# Editing a nanobody against a DUF86 domain-containing protein from Rhizobium

Target sequence: MARDIQLIFDDILGMIDFIEETVAGRSREKVMMDLLTELGLQRAIEIVSEASRHIPEDLKRLTPEIEWQAIRAIGNILRHEYHRIADEIIWDTIIGDVAGLRSAIHKMRAQTKAA

Starting nanobody (both chains numbered sequentially): QVQLVESGGGLVQAGGSLRLSCAASESINRFAWIGWFRQAPGPEREFVATIIIGEGVIYYRNSVKGRFTISRDNAKNTVYLQMNNMKPEDTAVYYCAAQAKARASSPRYTDYWGQGTQVTVSS

Modelled complex:
């Protein structure tokens, strides 16, 4: 249990690091104008969305500030090619609050320590 | 051709409330998504809130969570944005926008935008 969930946390934290580094100091227009960067950000968010499906509900309840249903659903939105709206959604929600998501993952990690 | 008509904009004091309406010329259920965007003086329009019809999920811009609520009345083909505890930074032209679902006869998505309604929050 603890090992598998720690790998899920590592995957999410690694994608948060990627997102932060990729968008740091740049506007949405500049970031999303570059196709490689846009696709990379979308794929990173799909990975976060898929990984979040494996987090037990008990742990999600410890972090009610995170809209887990929205994180879970964003992968489907990206795959359905709502393309221009999808970039605006992810920029102003998930990308805009990766620090909050990072904090929530660390809270969950603290809870999964062996007793 | 789909038309979206916003109403309800105006002047409000900081901390006050305002409700915007977006009347659609077609059923809300024919859209892939419908929602609200805003443009302040400056280069970029920003997302405010949207309903993803097929997923049944609502997204809010982080800075408006807990203050703004998007809702719909399918019988009236209308989407609402209830804006509470408004701040000067909420001052903008608010646009209703939607994207039609892809159809076999029209595989490209089409975006529709309203004319915009001015919202001004005084301090």
């Amino acid at each position: 249990m603890a090992r598998d969930i720690q790998l899920i946390f590592d995957d999410i934290l690694g994608m948060i690091d990627f997102i932060e580094e990729t968008v740091a100091g740049r506007s949405r227009e500049k970031v999303m104008m570059d196709l490689l960067t846009e696709l990379g950000l979308q794929r990173a968010i799909e990975i976060v969305s898929e990984a979040s499906r494996h987090i037990p509900e008990d742990l999600k309840r410890l972090t009610p500030e995170i809209e887990w249903q929205a994180i879970r659903a964003i992968g489907n939105i990206l795959r359905h090619e709502y393309h221009r709206i999808a970039d605006e959604i992810i920029w102003d929600t998930i990308i805009g609050d990766v620090a909050g998501l990072r904090s929530a993952i660390h809270k969950m990690r603290a809870q999964t320590k062996a007793a | 051709q789909v038309q979206l008509v916003e109403s309800g904009g105006g002047l409000v004091q900081a901390g006050g409330s305002l409700r915007l309406s977006c009347a659609a010329s077609e059923s809300i259920n024919r859209f892939a998504w419908i929602g609200w965007f805003r443009q302040a003086p400056g280069p970029e329009r920003e997302f405010v809130a949207t309903i993803i019809i097929g997923e049944g999920v609502i997204y809010y811009r982080n800075s408006v969570k807990g203050r703004f609520t998007i809702s719909r009345d399918n019988a009236k083909n209308t989407v609402y944005l209830q804006m509470n505890n408004m701040k000067p930074e909420d001052t903008a032209v608010y646009y209703c926008a939607a994207q039609a679902k892809a159809r076999a006869s029209s595989p490209r998505y089409t975006d529709y935008w309203g004319q915009g309604t001015q919202v001004t929050v005084s301090s």

All structures and binding outcomes here are computed predictions, not measurements.

## Tryptophan 33 to methionine, tyrosine 109 to valine, aspartate 111 to glutamate

Swap in these edits and the nanobody is predicted to bind far more weakly. In the starting design, its Trp33 in CDR1 rests on target Tyr82 and Ile85, while the two CDR3 residues make little or no contact. The variant cannot be placed reliably, so the cause is unclear.

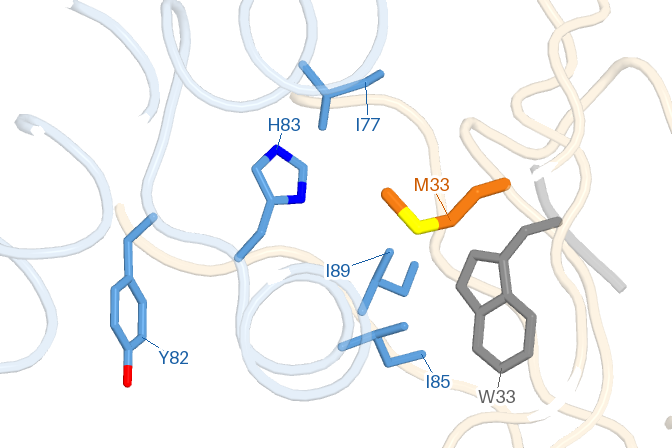
Tryptophan 33 to methionine, old side chain gray and new orange, with target Tyr82, His83 and Ile85 in blue. Throughout, dashed lines are the polar contacts of just the one model drawn; the text goes by what most predictions agree on, which may be fewer bonds.

## Tryptophan 33 to phenylalanine, threonine 50 to histidine, glutamate 55 to aspartate, glutamine 99 to serine

In this variant, predicted recognition of the target is far poorer, and no dependable arrangement emerges. Binder Thr50 in CDR2 originally grazes target Ile89, and Glu55 lies against target Asn76. Histidine might crowd the first site and the shorter aspartate fall short of the second.

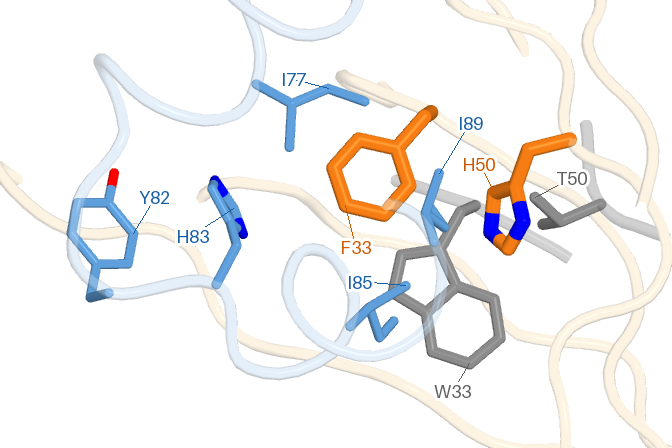
Tryptophan 33 to phenylalanine and threonine 50 to histidine, with target Tyr82, Ile85 and Ile89.

## Isoleucine 52 to valine, tyrosine 59 to histidine, tyrosine 109 to asparagine

What these edits do is sharply reduce predicted binding. Binder Tyr59 in CDR2 hydrogen-bonds to the backbone of target Ala70 and Ile74, and joins Ile52 against target Ile77. Smaller replacements may cover this hydrophobic helix face less well, though their placement is uncertain.

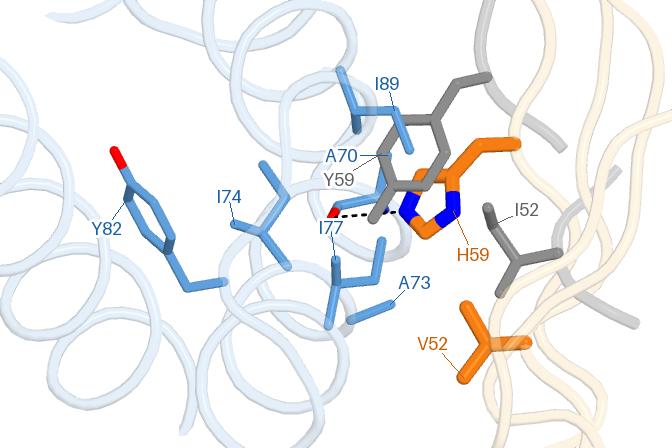
Tyrosine 59 to histidine and isoleucine 52 to valine, with target Ala70, Ile74 and Ile77.

## Alanine 32 to threonine, isoleucine 52 to aspartate, glutamate 55 to tyrosine

Think of this set as a large downgrade to predicted binding. No reliable complex results. Aspartate is a plausible culprit, since it puts a charge where binder Ile52 meets the nonpolar target Ile77.

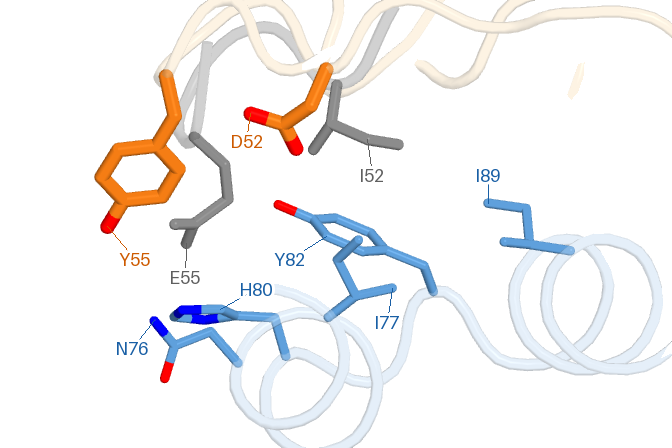
Glutamate 55 to tyrosine and isoleucine 52 to aspartate, overlaid on the earlier pose, with target Asn76 and Ile77.

## Threonine 50 to arginine, glutamate 55 to aspartate, tyrosine 59 to proline, tyrosine 109 to glutamate

The computed verdict on this variant is strongly detrimental. Its contacts are unresolved, but proline removes the binder's Tyr59 ring and may distort the strand, while arginine brings bulk and charge near target Ile89.

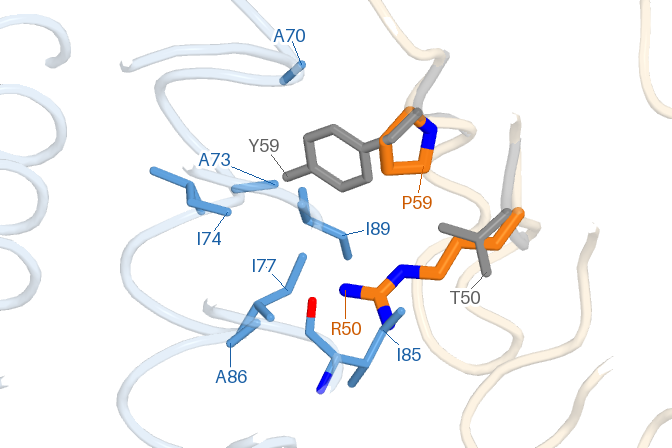
Tyrosine 59 to proline and threonine 50 to arginine, overlaid on the earlier pose, with target Ile74 and Ile89.

## Isoleucine 52 to valine, valine 57 to alanine, glutamine 99 to asparagine, tyrosine 109 to histidine

With these edits, predicted binding goes down. Binder Ile52 and Val57 originally cover target Ile77 and Ala73, respectively. Trimming both may loosen hydrophobic packing, although the model is too uncertain to show it.

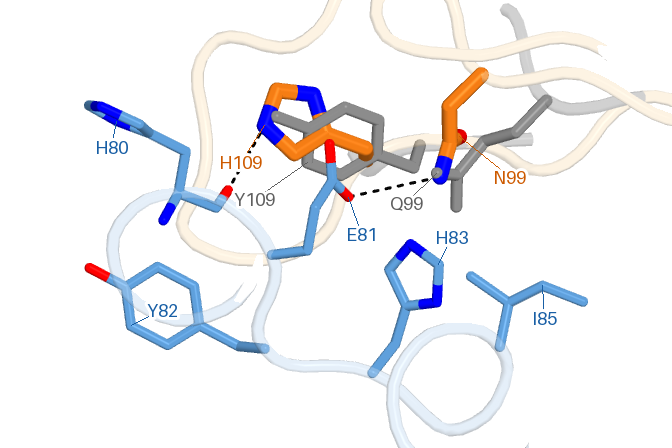
Tyrosine 109 to histidine and glutamine 99 to asparagine, with target His80, Glu81 and Tyr82.

## Glutamine 99 to glycine, arginine 108 to glutamate, tyrosine 109 to valine, aspartate 111 to glutamate

Swap in these CDR3 edits and the nanobody ends up a stronger predicted binder. Where its Asp111 has no steady partner, Glu111 forms a salt bridge with target Arg84. Binder Val109 only brushes target Glu81, and Gly99 and Glu108 make no lasting contact. The charge pair may help, but no edit is isolated. All four carry forward in the best design so far.

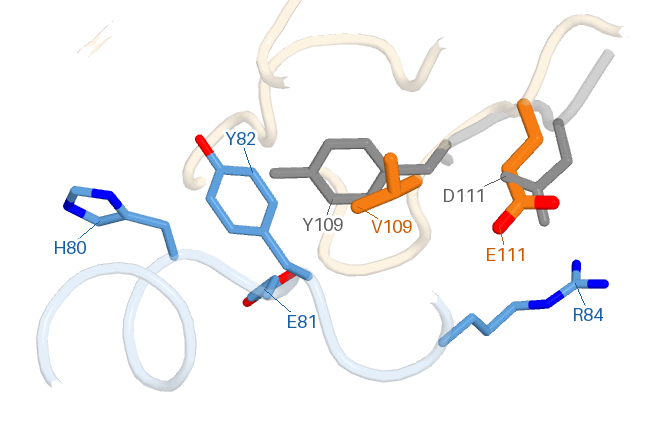
Tyrosine 109 to valine and aspartate 111 to glutamate, with target Glu81 and Arg84.

## Tyrosine 59 to phenylalanine, glutamate 108 to glutamine, glutamate 111 to glutamine

In this variant, predicted recognition is far poorer, with no trustworthy placement. The edits largely preserve shape but remove the binder's Tyr59 hydroxyl and two charges, including the one paired with target Arg84. This suggests that polar interactions matter alongside packing.

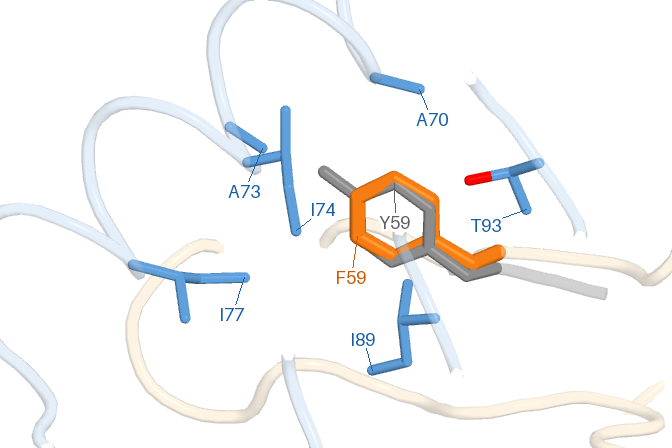
Tyrosine 59 to phenylalanine, with target Ala70, Ile74 and Thr93.

## Arginine 30 to asparagine, tryptophan 33 to methionine, glycine 54 to serine

What these edits do is greatly boost predicted binding. Binder Trp33 contacts only target Ile85, whereas the flexible Met33 fits against target His83, Ile85 and Ile89. Binder Asn30 has no steady partner, and Ser54 skims target Ile77.

The nanobody also shifts. Its framework Phe37 gains target Ile89 and its Glu44 hydrogen-bonds to the backbone of target Arg28, while its Tyr59 gives up target Ile77 and the hydrogen bond to target Ala70. Methionine may permit this seating, but it also appears in the first variant, so any benefit seems to depend on context. All three edits carry forward.

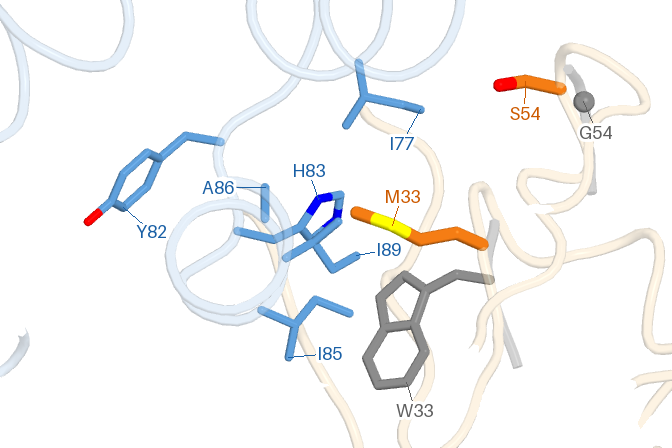
Tryptophan 33 to methionine and glycine 54 to serine, with target Ile77, His83, Ile85 and Ile89.

## Isoleucine 52 to leucine, tyrosine 59 to histidine, glycine 99 to isoleucine, threonine 110 to phenylalanine

Think of this set as a large predicted downgrade from the best design so far. There, binder Ile52 and Tyr59 share target Ile74, and the tyrosine hydrogen-bonds to target Thr93. Reshaping that pair or adding bulk near target His83 could spoil the fit, but the new contacts are unresolved.

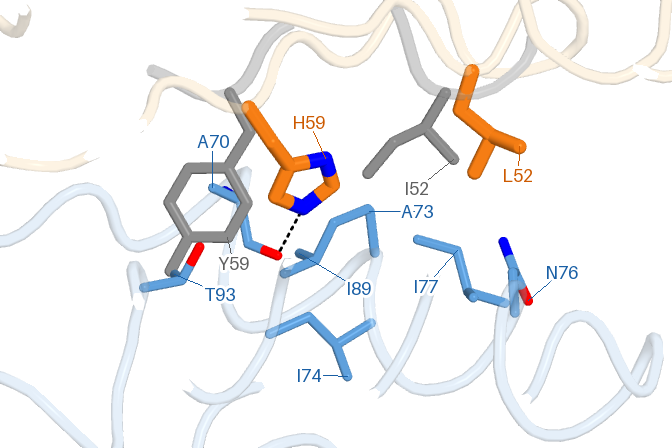
Tyrosine 59 to histidine and isoleucine 52 to leucine, with target Ile74, Ile77 and Thr93.

## Alanine 32 to asparagine, valine 57 to methionine, isoleucine 58 to methionine

The computed verdict here is strongly detrimental. Binder position 57 trades target Ala73 for Gln69, position 32 trades target Glu81 for His80, and position 58 loses its faint contact. The binder's Ile52 and Val109 also lose packing, suggesting that longer side chains disturb the wider fit.

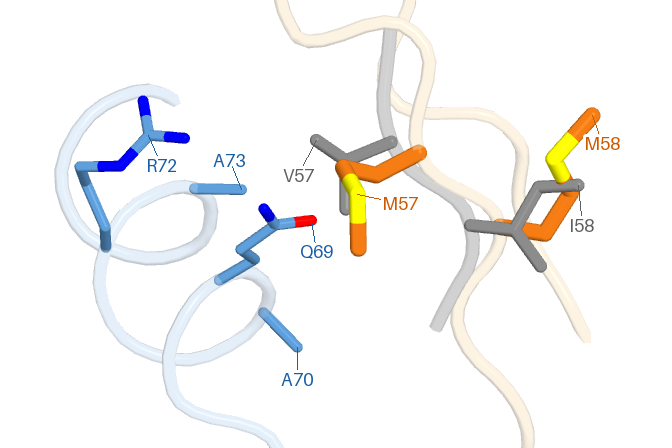
Valine 57 and isoleucine 58 to methionine, with target Gln69, Ala70 and Ala73.

## Methionine 33 to tryptophan, glutamate 55 to aspartate, alanine 102 to proline

With these edits, predicted binding goes down steeply. Binder Trp33 keeps target Ile85 but loses His83 and Ile89, Asp55 lacks the hydrogen bond to target Asn76, and Pro102 leaves target Glu81. The nanobody shifts, perhaps to accommodate the rigid tryptophan ring.

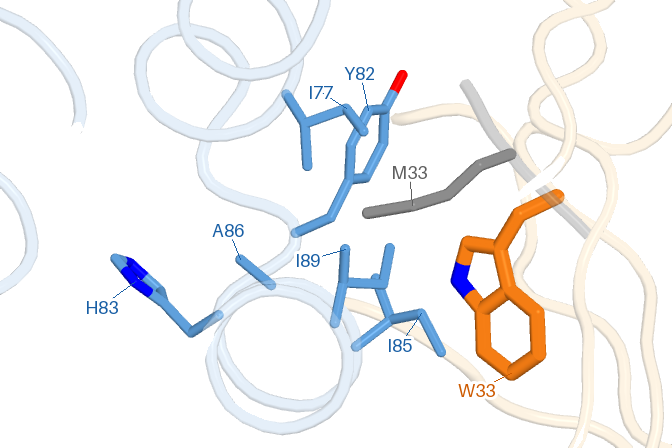
Methionine 33 to tryptophan, with target His83, Ile85 and Ile89.

## Methionine 33 to tryptophan, glycine 99 to glutamine, valine 109 to tyrosine, glutamate 111 to aspartate

Swap these starting residues back in and predicted binding ends up far weaker. Binder Trp33 again contacts only target Ile85, and the framework releases target Arg28. Binder Asp111 forms a salt bridge with target Arg84 in place of glutamate's hydrogen bonds to the target backbone, so that charge pair alone appears insufficient.

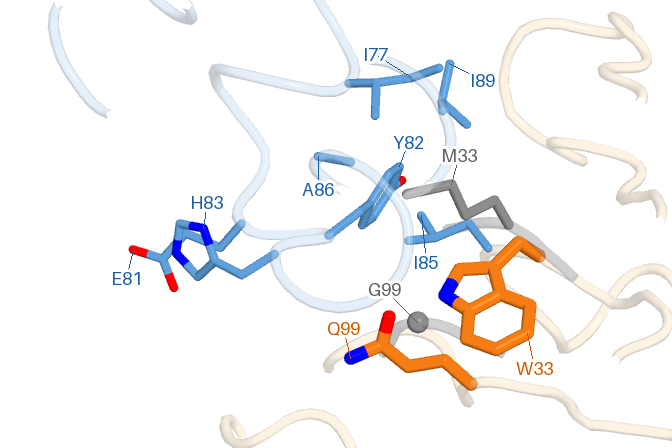
Methionine 33 to tryptophan and glycine 99 to glutamine, with target Tyr82, His83 and Ile85.

## Alanine 32 to phenylalanine, glutamate 55 to tyrosine, tyrosine 59 to isoleucine, alanine 100 to threonine

In this variant, predicted recognition is far poorer. Binder Phe32 gains target Ile77 and His83, and Thr100 keeps its backbone bond to the latter. However, binder positions 55 and 59 lose their hydrogen bonds to target Asn76 and Thr93, and neither Ile52 nor Ile59 reaches target Ile74. These losses probably outweigh the gain.

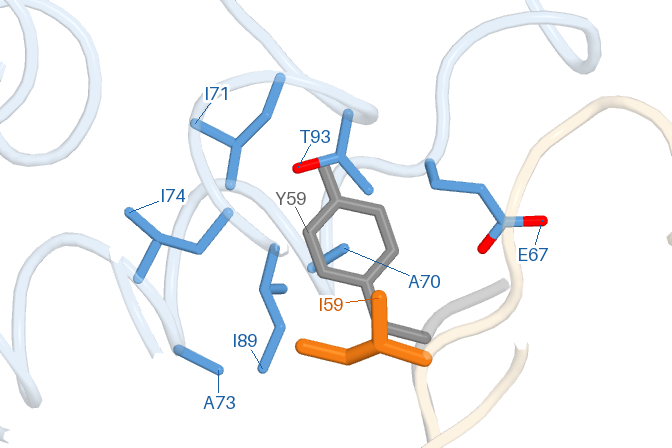
Tyrosine 59 to isoleucine, with target Ala70, Ile74, Ile89 and Thr93.

## Isoleucine 52 to alanine, lysine 101 to arginine, threonine 110 to asparagine, glutamate 111 to tyrosine

What these edits do is greatly reduce predicted binding, leaving the complex uncertain. Alanine probably cannot span target Ala73, Ile74 and Ile77 as isoleucine does, and tyrosine removes the carboxylate that hydrogen-bonds to the backbone of target Arg84 and Ile85.

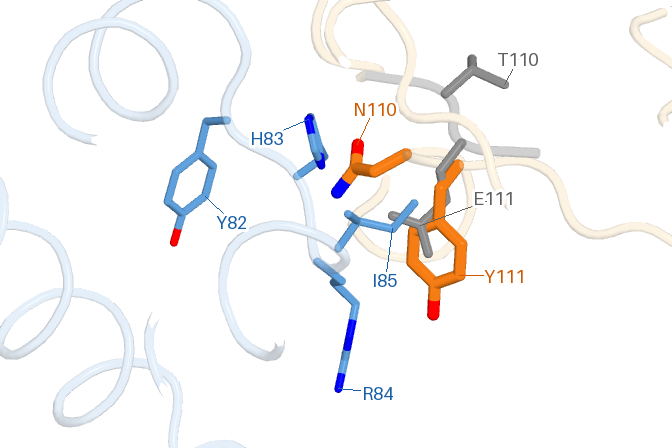
Glutamate 111 to tyrosine and threonine 110 to asparagine, with target His83, Arg84 and Ile85.

## Asparagine 29 to aspartate, glycine 99 to glutamine, valine 109 to tyrosine

Think of this set as a large downgrade to modelled binding. Binder Val109 nestles against target Tyr82 and His83, whereas Tyr109 merely grazes the former. Binder position 99 stays marginal and position 29 has no steady partner, so this target loop may prefer the compact valine.

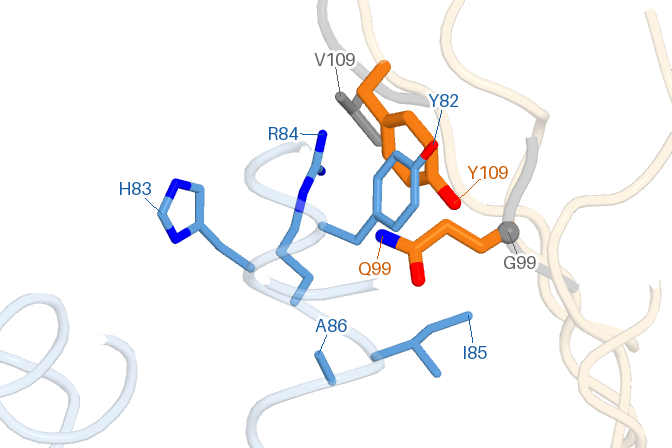
Valine 109 to tyrosine and glycine 99 to glutamine, with target Tyr82 and His83.

## Methionine 33 to tryptophan, alanine 102 to proline, arginine 103 to threonine

The computed verdict is strongly detrimental. Binder Trp33 loses target His83 and Ile89, Pro102 loses target Glu81, and position 103 remains without steady contact. Every return to tryptophan shifts the nanobody and separates its Phe37 from target Ile89, which implicates position 33 without isolating it.

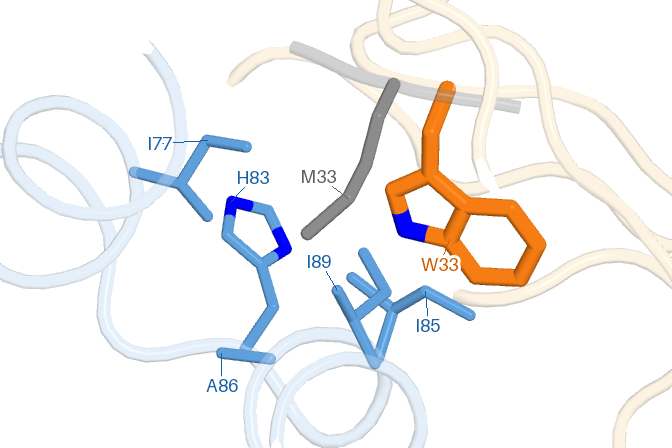
Methionine 33 to tryptophan, with target His83, Ile85 and Ile89.

## What the target wants from a binder

The best design overall carries Asn30, Met33, Ser54, Gly99, Glu108, Val109 and Glu111: QVQLVESGGGLVQAGGSLRLSCAASESINNFAMIGWFRQAPGPEREFVATIIISEGVIYYRNSVKGRFTISRDNAKNTVYLQMNNMKPEDTAVYYCAAGAKARASSPEVTEYWGQGTQVTVSS

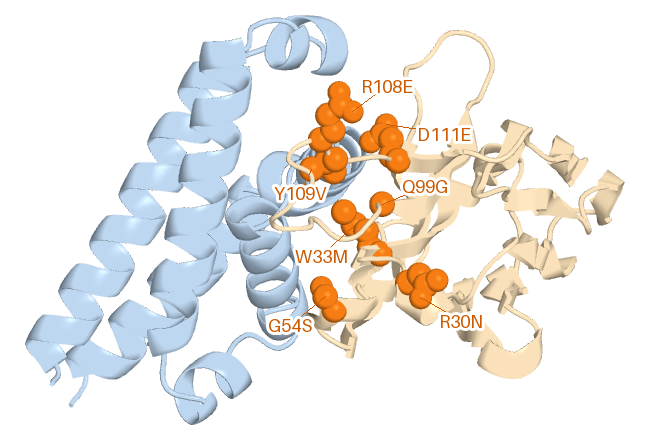
The final complex, target pale blue and binder pale orange, with side chains that differ from the start as orange spheres.

This design is predicted to bind far better than the start, with moderate confidence in its interface. Because the edits come in groups, individual preferences are inferences.

The predictions favor hydrophobic cover for the target's helices. On the binder, that means flexible Met33 and aromatic Phe37 against target Ile85 and Ile89, and branched Ile52 and Val57 along target Ala70, Ala73, Ile74 and Ile77. Binder Tyr59 supplies both a ring for packing and a hydrogen bond to target Thr93.

Around this core, they favor binder glutamates at 44, 55 and 111 for hydrogen bonds, and basic framework residues Arg45, Arg61 and Lys65 opposite target Glu88, Asp92 and Glu67. Near the target loop from Glu81 to His83, they favor compact binder residues at 32, 99, 102 and 109. They disfavor designs that restore large rings at 33 or 109, shrink or charge position 52, or replace Tyr59.